Interviewer: The target is a GPW/gp25 family protein from Enterobacterales.

Target sequence: MSSSYSGMNWDTGVSRSDVEHLRQSVRDILTTPQGSRVMRREYGSLLSSLIDQPQTPALKLQVQAACYVALLKWEPRLTLTSLSMESRYDGQLLVDITGTYTDANTPLSLTISVS

Starting binder sequence: NSPEEREAEKERLERALRRNELRLAMLKMFKRQLQKYAPSKGIREIIRLADEEIVVVRAKIAEIKRQLRKF

Folding the sequences together gives this model.
């Protein structure tokens, strides 16, 4: 019996390269300032305008919401379950994303540096 | 139009409905939470984008429900 046939094992429809393409797309969406593309002024997110501010509860919520609305609009292959942000020791700001590859129901965990 | 194909299509639509209802709930939750803070340019713009997506997601939910009435 092939292990590729197990339940919720639509993994045969979602390869590592599919996940890496998704990761790159998510990174591109979150790090592209909205309005910066000539042919697609709505593309991207508001994140760049937020990440240089003090990390307060209000900012954390704004970051989560900005990421969620941008990814919902621009990355339909990702069904989001949760978003969180954290500061690294070296000052980098990270966004942790969990969800699934839509329709394949494959669990995903992505960490994107946005600073 | 086999019975298997009809059941698969119904299940696909039901999954899509659940996804979009969750998306709507999440958008409404973010909007509600942001509204607790003093308005700022940043907060207003995020709420505007969320409102745009709420319109889109509500339209998707309505269409999926319309299709499900066939079953």
């Amino acid at each position: 019996m092939s292990s590729s046939y197990s339940g919720m094992n639509w993994d045969t429809g979602v390869s590592r390269s599919d996940v890496e393409h998704l990761r790159q797309s998510v990174r591109d969406i979150l790090t592209t300032p909205q309005g910066s593309r000539v042919m697609r002024r709505e593309y991207g997110s508001l994140l760049s305008s937020l990440i240089d501010q003090p990390q307060t509860p209000a900012l954390k919520l704004q970051v989560q919401a900005a990421c969620y609305v941008a990814l919902l609009k621009w990355e339909p292959r990702l069904t989001l379950t949760s978003l969180s942000m954290e500061s690294r020791y070296d000052g980098q700001l990270l966004v942790d994303i969990t969800g699934t590859y839509t329709d394949a129901n494959t669990p995903l965990s992505l960490t994107i540096s946005v600073s | 139009n086999s019975p298997e194909e009809r059941e698969a299509e119904k299940e696909r639509l039901e999954r899509a409905l659940r996804r979009n209802e969750l998306r709507l709930a999440m958008l409404k939750m973010f909007k509600r939470q942001l509204q607790k803070y003093a308005p700022s340019k940043g907060i207003r713009e995020i709420i505007r984008l969320a409102d745009e997506e709420i319109v889109v997601v509500r339209a998707k939910i309505a269409e999926i429900k319309r299709q499900l009435r066939k079953f």

All structures and effects on binding discussed here are computed predictions, not measurements.

What happens in the first step, Gln33Thr?

Designer: Predicted binding is greatly reduced. Gln33, on the binder's first helix, rests against the target's Leu61, and with threonine there the binder has no reliable placement on the target. Threonine is shorter and branches close to the backbone, so it may both reach Leu61 poorly and strain the helix. The starting design stays.

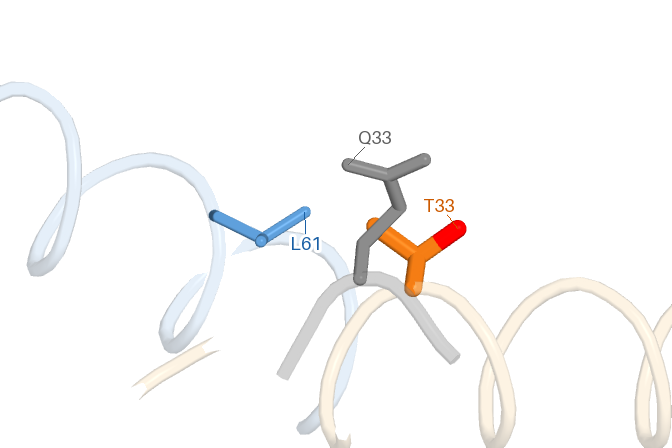
Gln33Thr beside the target's Leu61, with the old side chain in gray, the new one in orange and target residues in blue. Dashes in these pictures mark polar contacts in a single prediction; the text follows the consensus of the predictions, so the two can differ.

Interviewer: What about Tyr37Ala/Glu53Ile?

Designer: The pair is predicted to bind worse and is dropped. Tyr37, in the binder's loop, lies against the target's Ala58 and Leu61, while Glu53, on the binder's second helix, meets the target's Leu72 and Lys73. The variant's pose is uncertain. Losing the ring or putting a branched, nonpolar group beside a lysine could each be responsible.

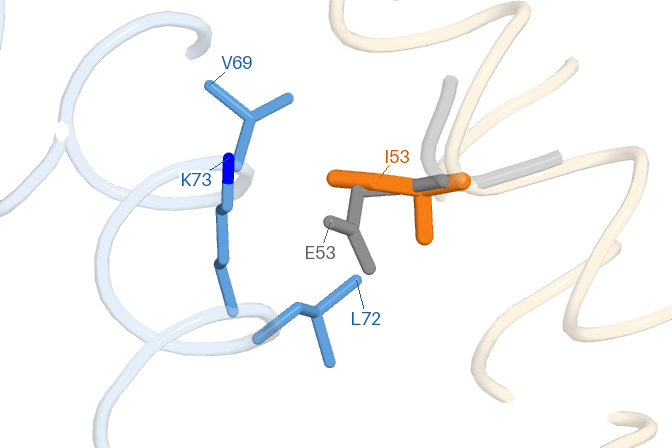
Glu53Ile with the target's Val69, Leu72 and Lys73.

Interviewer: How does Leu49Asp/Ala50Gly fare?

Designer: Predicted affinity falls sharply, so neither change is kept. On the binder's second helix, Leu49 sits against the target's Leu46 and Ala50 grazes the target's Val69. Afterwards no dependable complex emerges. Aspartate and glycine are both poor helix formers and both remove nonpolar surface, which may explain the loss, though their shares can't be separated.

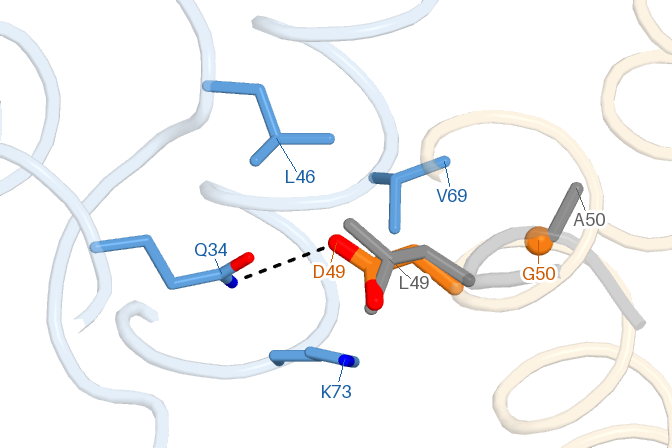
Leu49Asp/Ala50Gly with the target's Gln34, Leu46, Val69 and Lys73.

Interviewer: And Arg23Trp?

Designer: It is predicted to bind far worse, and arginine stays. Arg23 reaches from the binder's first helix to the target's Leu72, whereas the tryptophan variant can't be placed with confidence. A broad, rigid ring probably doesn't fit where a slender, flexible chain does.

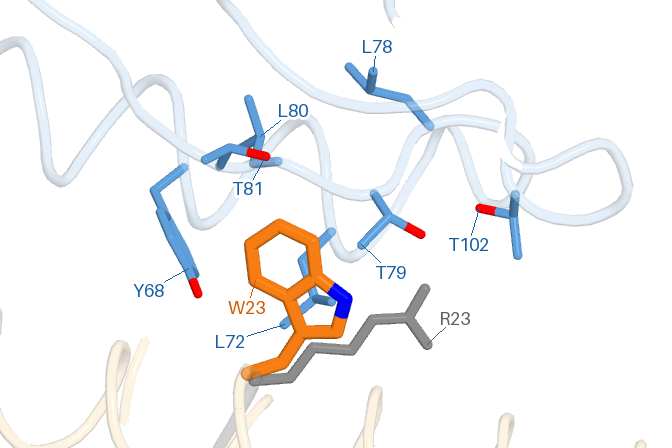
Arg23Trp among target residues including Tyr68, Leu72, Thr79 and Thr102.

Interviewer: What does Leu34Gln do?

Designer: Predicted binding is strongly reduced, and the change is discarded. Leu34, on the binder's first helix, nestles against the target's Leu61 and Gln62. With glutamine, the way the chains meet becomes uncertain. The likely cost is burying a polar amide in a spot suited to hydrocarbon.

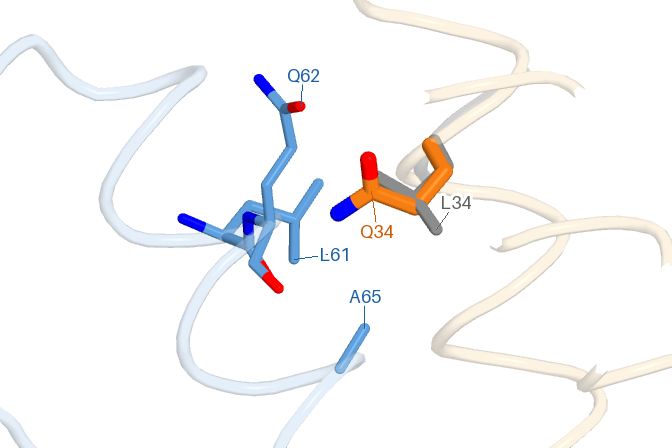
Leu34Gln, laid onto the earlier design's pose, with the target's Leu61, Gln62 and Ala65.

Interviewer: What comes of Glu53Gln?

Designer: Predicted affinity rises sharply, making this the best design so far. The binder's Gln53 lies against the target's Leu72 and Lys73 just as glutamate does, so the contacts alone don't explain it. One reading is that a charge is costly to shield from water beside Leu72, and glutamine offers the same shape without that cost. Isoleucine is also uncharged, but it differs in shape and its effect is mixed with that of Tyr37Ala.

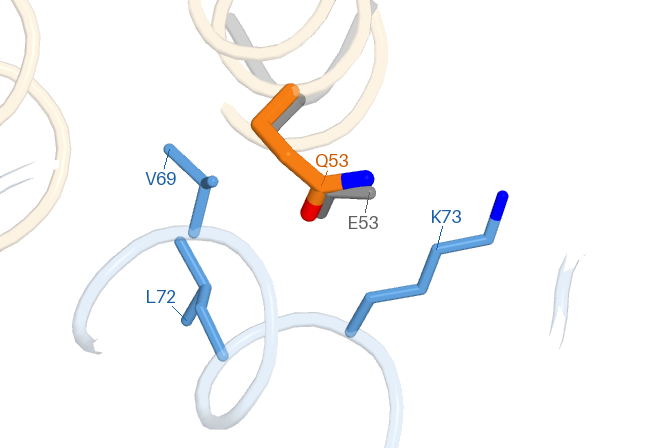
Glu53Gln with the target's Val69, Leu72 and Lys73.

Interviewer: With Gln53 carried forward, how does Gly42Asn/Leu49Glu compare?

Designer: Predicted binding is essentially unchanged, and the pair isn't adopted. Gly42, early in the binder's second helix, only brushes the target's Gln62, while Asn42 hydrogen bonds to the target's Ser49, including its backbone, and leans on the neighboring Leu50. Binder position 49 trades nonpolar contact with the target's Leu46 and Val69 for a hydrogen bond to the target's Gln34. A gain and a loss may cancel, or both changes may matter little.

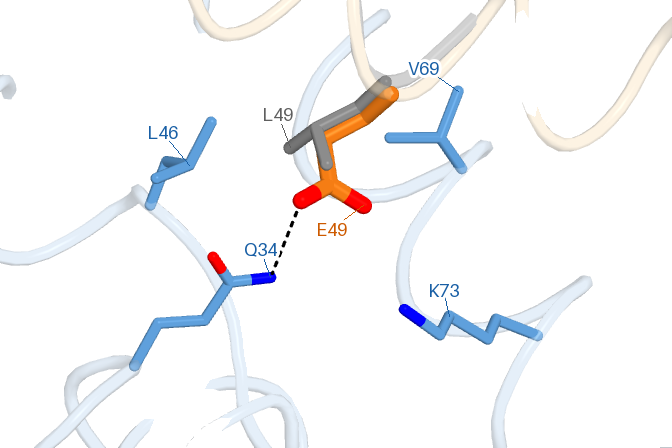
Leu49Glu with the target's Gln34, Leu46, Val69 and Lys73.

Interviewer: And Ser40Tyr?

Designer: That variant is predicted to bind worse, so serine remains. Ser40, in the binder's loop, makes glancing contact with the target's Gln62. Tyrosine finds no consistent partner, and the binder's Ile46 loses its contact with the target's Ala66. The added bulk may disturb how the second helix seats.

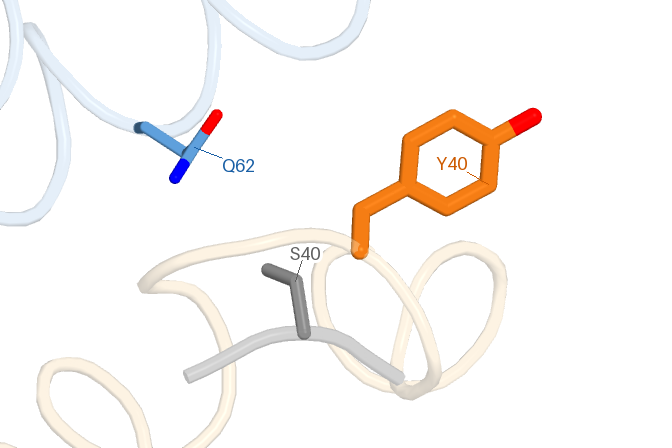
Ser40Tyr near the target's Gln62.

Interviewer: What is the result of Phe30Asp?

Designer: Predicted affinity falls steeply, and the change is rejected. From the binder's first helix, Phe30 covers a patch of target helix formed by Leu61, Gln64, Ala65 and Tyr68. Aspartate leaves the binder without a trustworthy pose, presumably because a small, charged group can't replace a ring on this largely nonpolar surface.

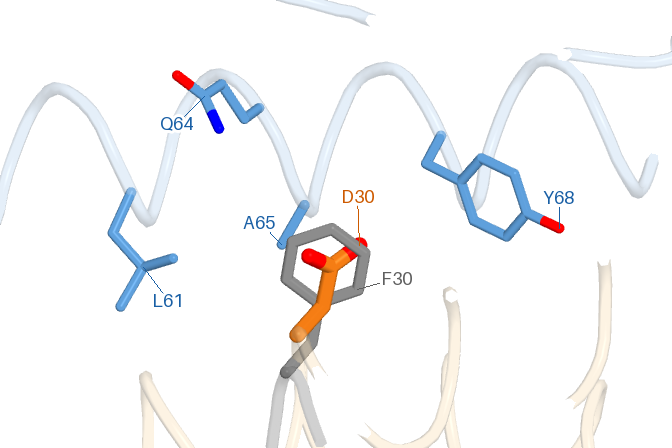
Phe30Asp with the target's Leu61, Gln64, Ala65 and Tyr68.

Interviewer: How about Gln33Lys?

Designer: Predicted binding is improved, and Lys33 joins Gln53 in the best design so far. Like glutamine, lysine rests on the target's Leu61, so no new partner accounts for the gain. Its long, unbranched chain may cover the leucine better while leaving the charge in water, and it suits a helix. That would also fit the result with threonine.

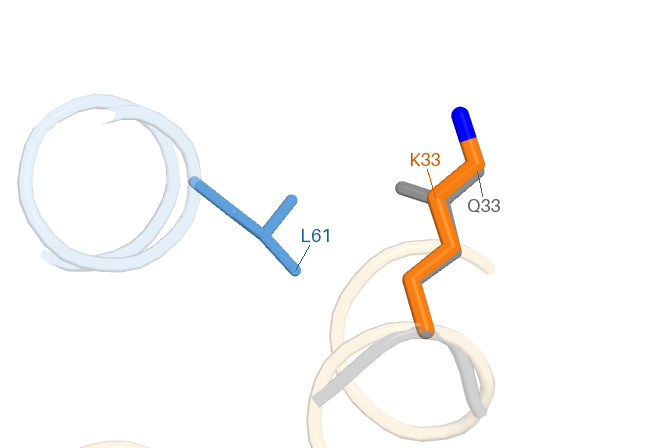
Gln33Lys beside the target's Leu61.

Interviewer: What does the step with Leu22Phe show?

Designer: Predicted affinity stays about level, so leucine is retained. Leu22, on the binder's first helix, skims the target's Leu80, and phenylalanine only skims that residue and the adjacent Thr81. The position seems too peripheral for a larger side chain to bury much more surface.

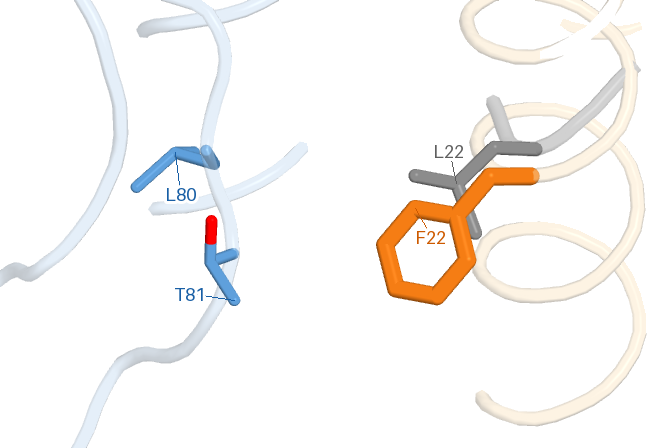
Leu22Phe near the target's Leu80 and Thr81.

Interviewer: And Phe30Tyr/Gly42Asn?

Designer: This design is predicted to bind better, and both changes are carried forward. The binder's Tyr30 keeps the ring's contacts with the target's Leu61, Gln64, Ala65 and Tyr68. Its Asn42 replaces glycine's faint touch on the target's Gln62 with a hydrogen bond to the target's Ser49 and contact with the adjoining Leu50. Those new contacts are a tempting explanation, but asparagine brings no net gain when paired with Leu49Glu, and neither change appears alone, so the credit stays with the pair.

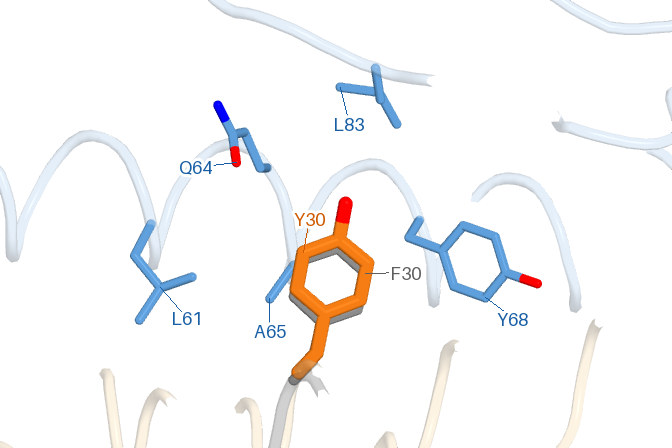
Phe30Tyr with the target's Leu61, Gln64, Ala65, Tyr68 and Leu83.

Interviewer: What happens with Glu52Gln?

Designer: Predicted binding is about the same, and glutamate stays. Glu52, on the binder's second helix, forms a salt bridge with the target's Lys73, which glutamine hardly reaches. The bridge apparently adds little, as is common when water competes for both charges.

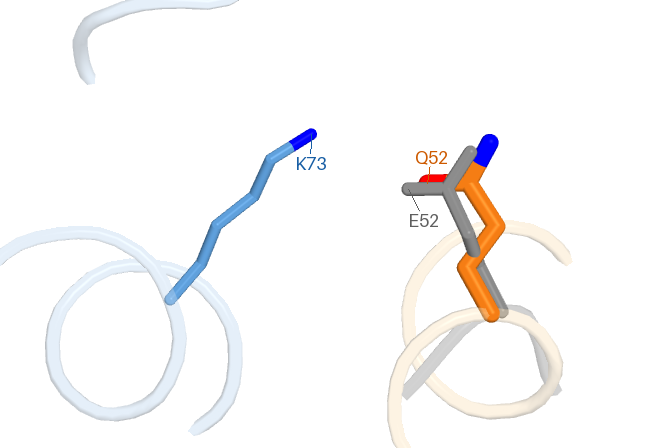
Glu52Gln beside the target's Lys73.

Interviewer: How does Leu27His turn out?

Designer: Predicted affinity falls, so it is set aside. Leu27, on the binder's first helix, presses against the target's Tyr68 and Leu72. Histidine keeps these and adds the target's Val69, but the binder's Arg23 loses a hydrogen bond to the target's Thr79, and the binder's Gln53 comes away from Leu72. A flat, polar ring may fit this nonpolar patch awkwardly and displace its neighbors.

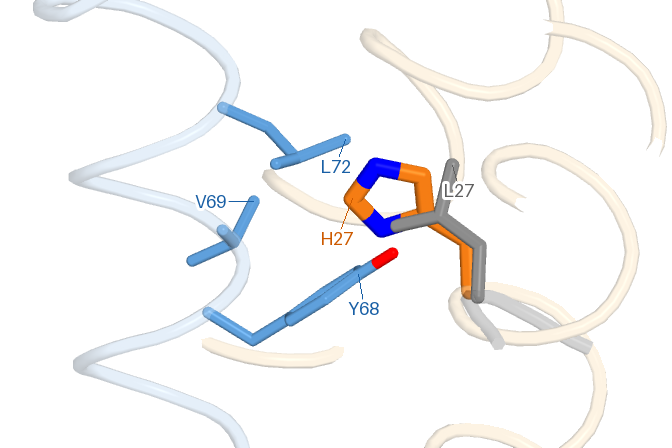
Leu27His with the target's Tyr68, Val69 and Leu72.

Interviewer: What about Tyr37Leu?

Designer: Predicted binding is effectively unchanged, and tyrosine is kept. Leucine in the binder's loop still meets the target's Ala58 but gives up tyrosine's contact with the target's Leu61. This suggests that a medium-sized nonpolar side chain is enough here.

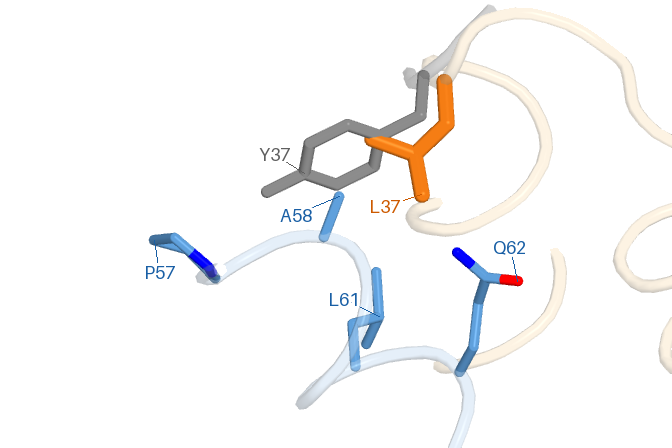
Tyr37Leu with the target's Pro57, Ala58, Leu61 and Gln62.

Interviewer: And Lys33Ile/Tyr37Arg?

Designer: The combination is predicted to bind much worse and isn't kept. The binder's Ile33 still touches the target's Leu61, while Arg37 holds on to the target's Ala58 but not Leu61. The binder's Tyr30 and Leu34 also lose Leu61, so the packing around it loosens broadly. Isoleucine branches near the backbone as threonine does, and arginine brings charge to a nonpolar patch, so either could contribute.

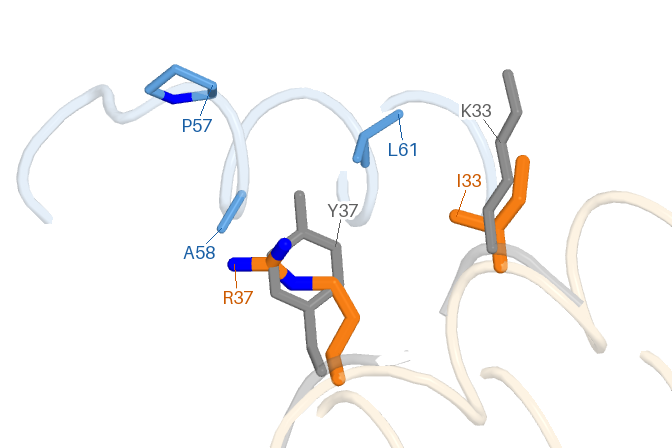
Lys33Ile/Tyr37Arg with the target's Pro57, Ala58 and Leu61.

Interviewer: What does Glu45Arg do?

Designer: It leaves predicted affinity roughly where it is, so glutamate remains. Both side chains reach from the binder's second helix to lie against the target's Leu46. Since reversing the charge matters so little, the contact probably relies on the hydrocarbon stem they share.

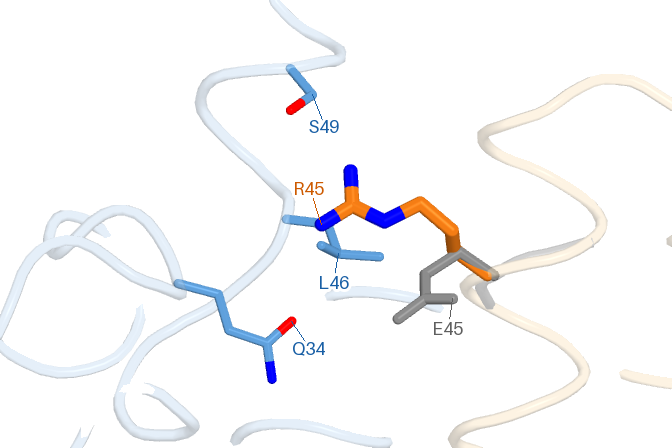
Glu45Arg with the target's Gln34, Leu46 and Ser49.

Interviewer: Which design is best overall?

Designer: The one carrying Phe30Tyr/Gln33Lys/Gly42Asn/Glu53Gln. It is predicted to bind far better than the starting design, and its interface is modelled with confidence.

Final binder sequence: NSPEEREAEKERLERALRRNELRLAMLKMYKRKLQKYAPSKNIREIIRLADEQIVVVRAKIAEIKRQLRKF

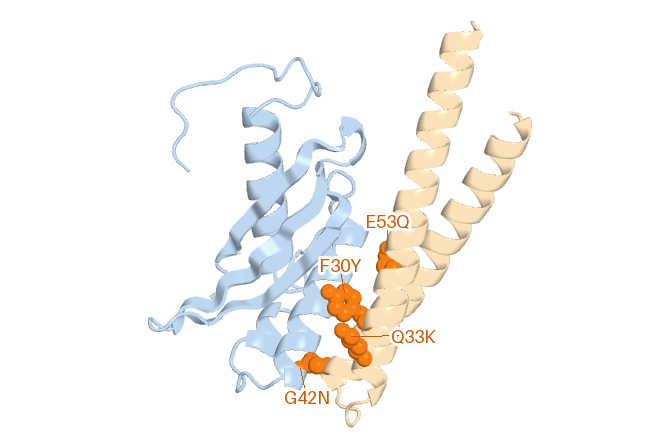
The whole final complex, with the target in pale blue, the binder in pale orange and the side chains that differ from the start as orange spheres.

Interviewer: What does this target want from a binder?

Designer: The predictions favor close, mostly nonpolar coverage of the target helix bearing Leu61, Ala65, Tyr68 and Leu72. On the binder's first helix, that means an aromatic ring at 30, leucines at 27 and 34, and long, flexible side chains such as arginine at 23 and lysine at 33. In the loop, either tyrosine or leucine serves at 37.

On the second helix, the clearest preference is for neutral glutamine over glutamate at 53, facing the target's Leu72 and Lys73. Asparagine at binder position 42, reaching the target's Ser49, is favored in combination with tyrosine at 30. The modelled interface also includes the binder's Ile43 and Ile46 against the target's Gln62, and a salt bridge from the binder's Arg19 to the target's Asp103, though no step probes them. Binder positions 22, 45 and 52 tolerate the changes tried.

The predictions disfavor aspartate at binder position 30, polar replacements for the leucines at 27 and 34, bulky rings at 23 and 40, and threonine at 33. With less certainty, because the changes come in pairs, they also argue against isoleucine at 33 or 53, alanine or arginine at 37, and aspartate with glycine at 49 and 50.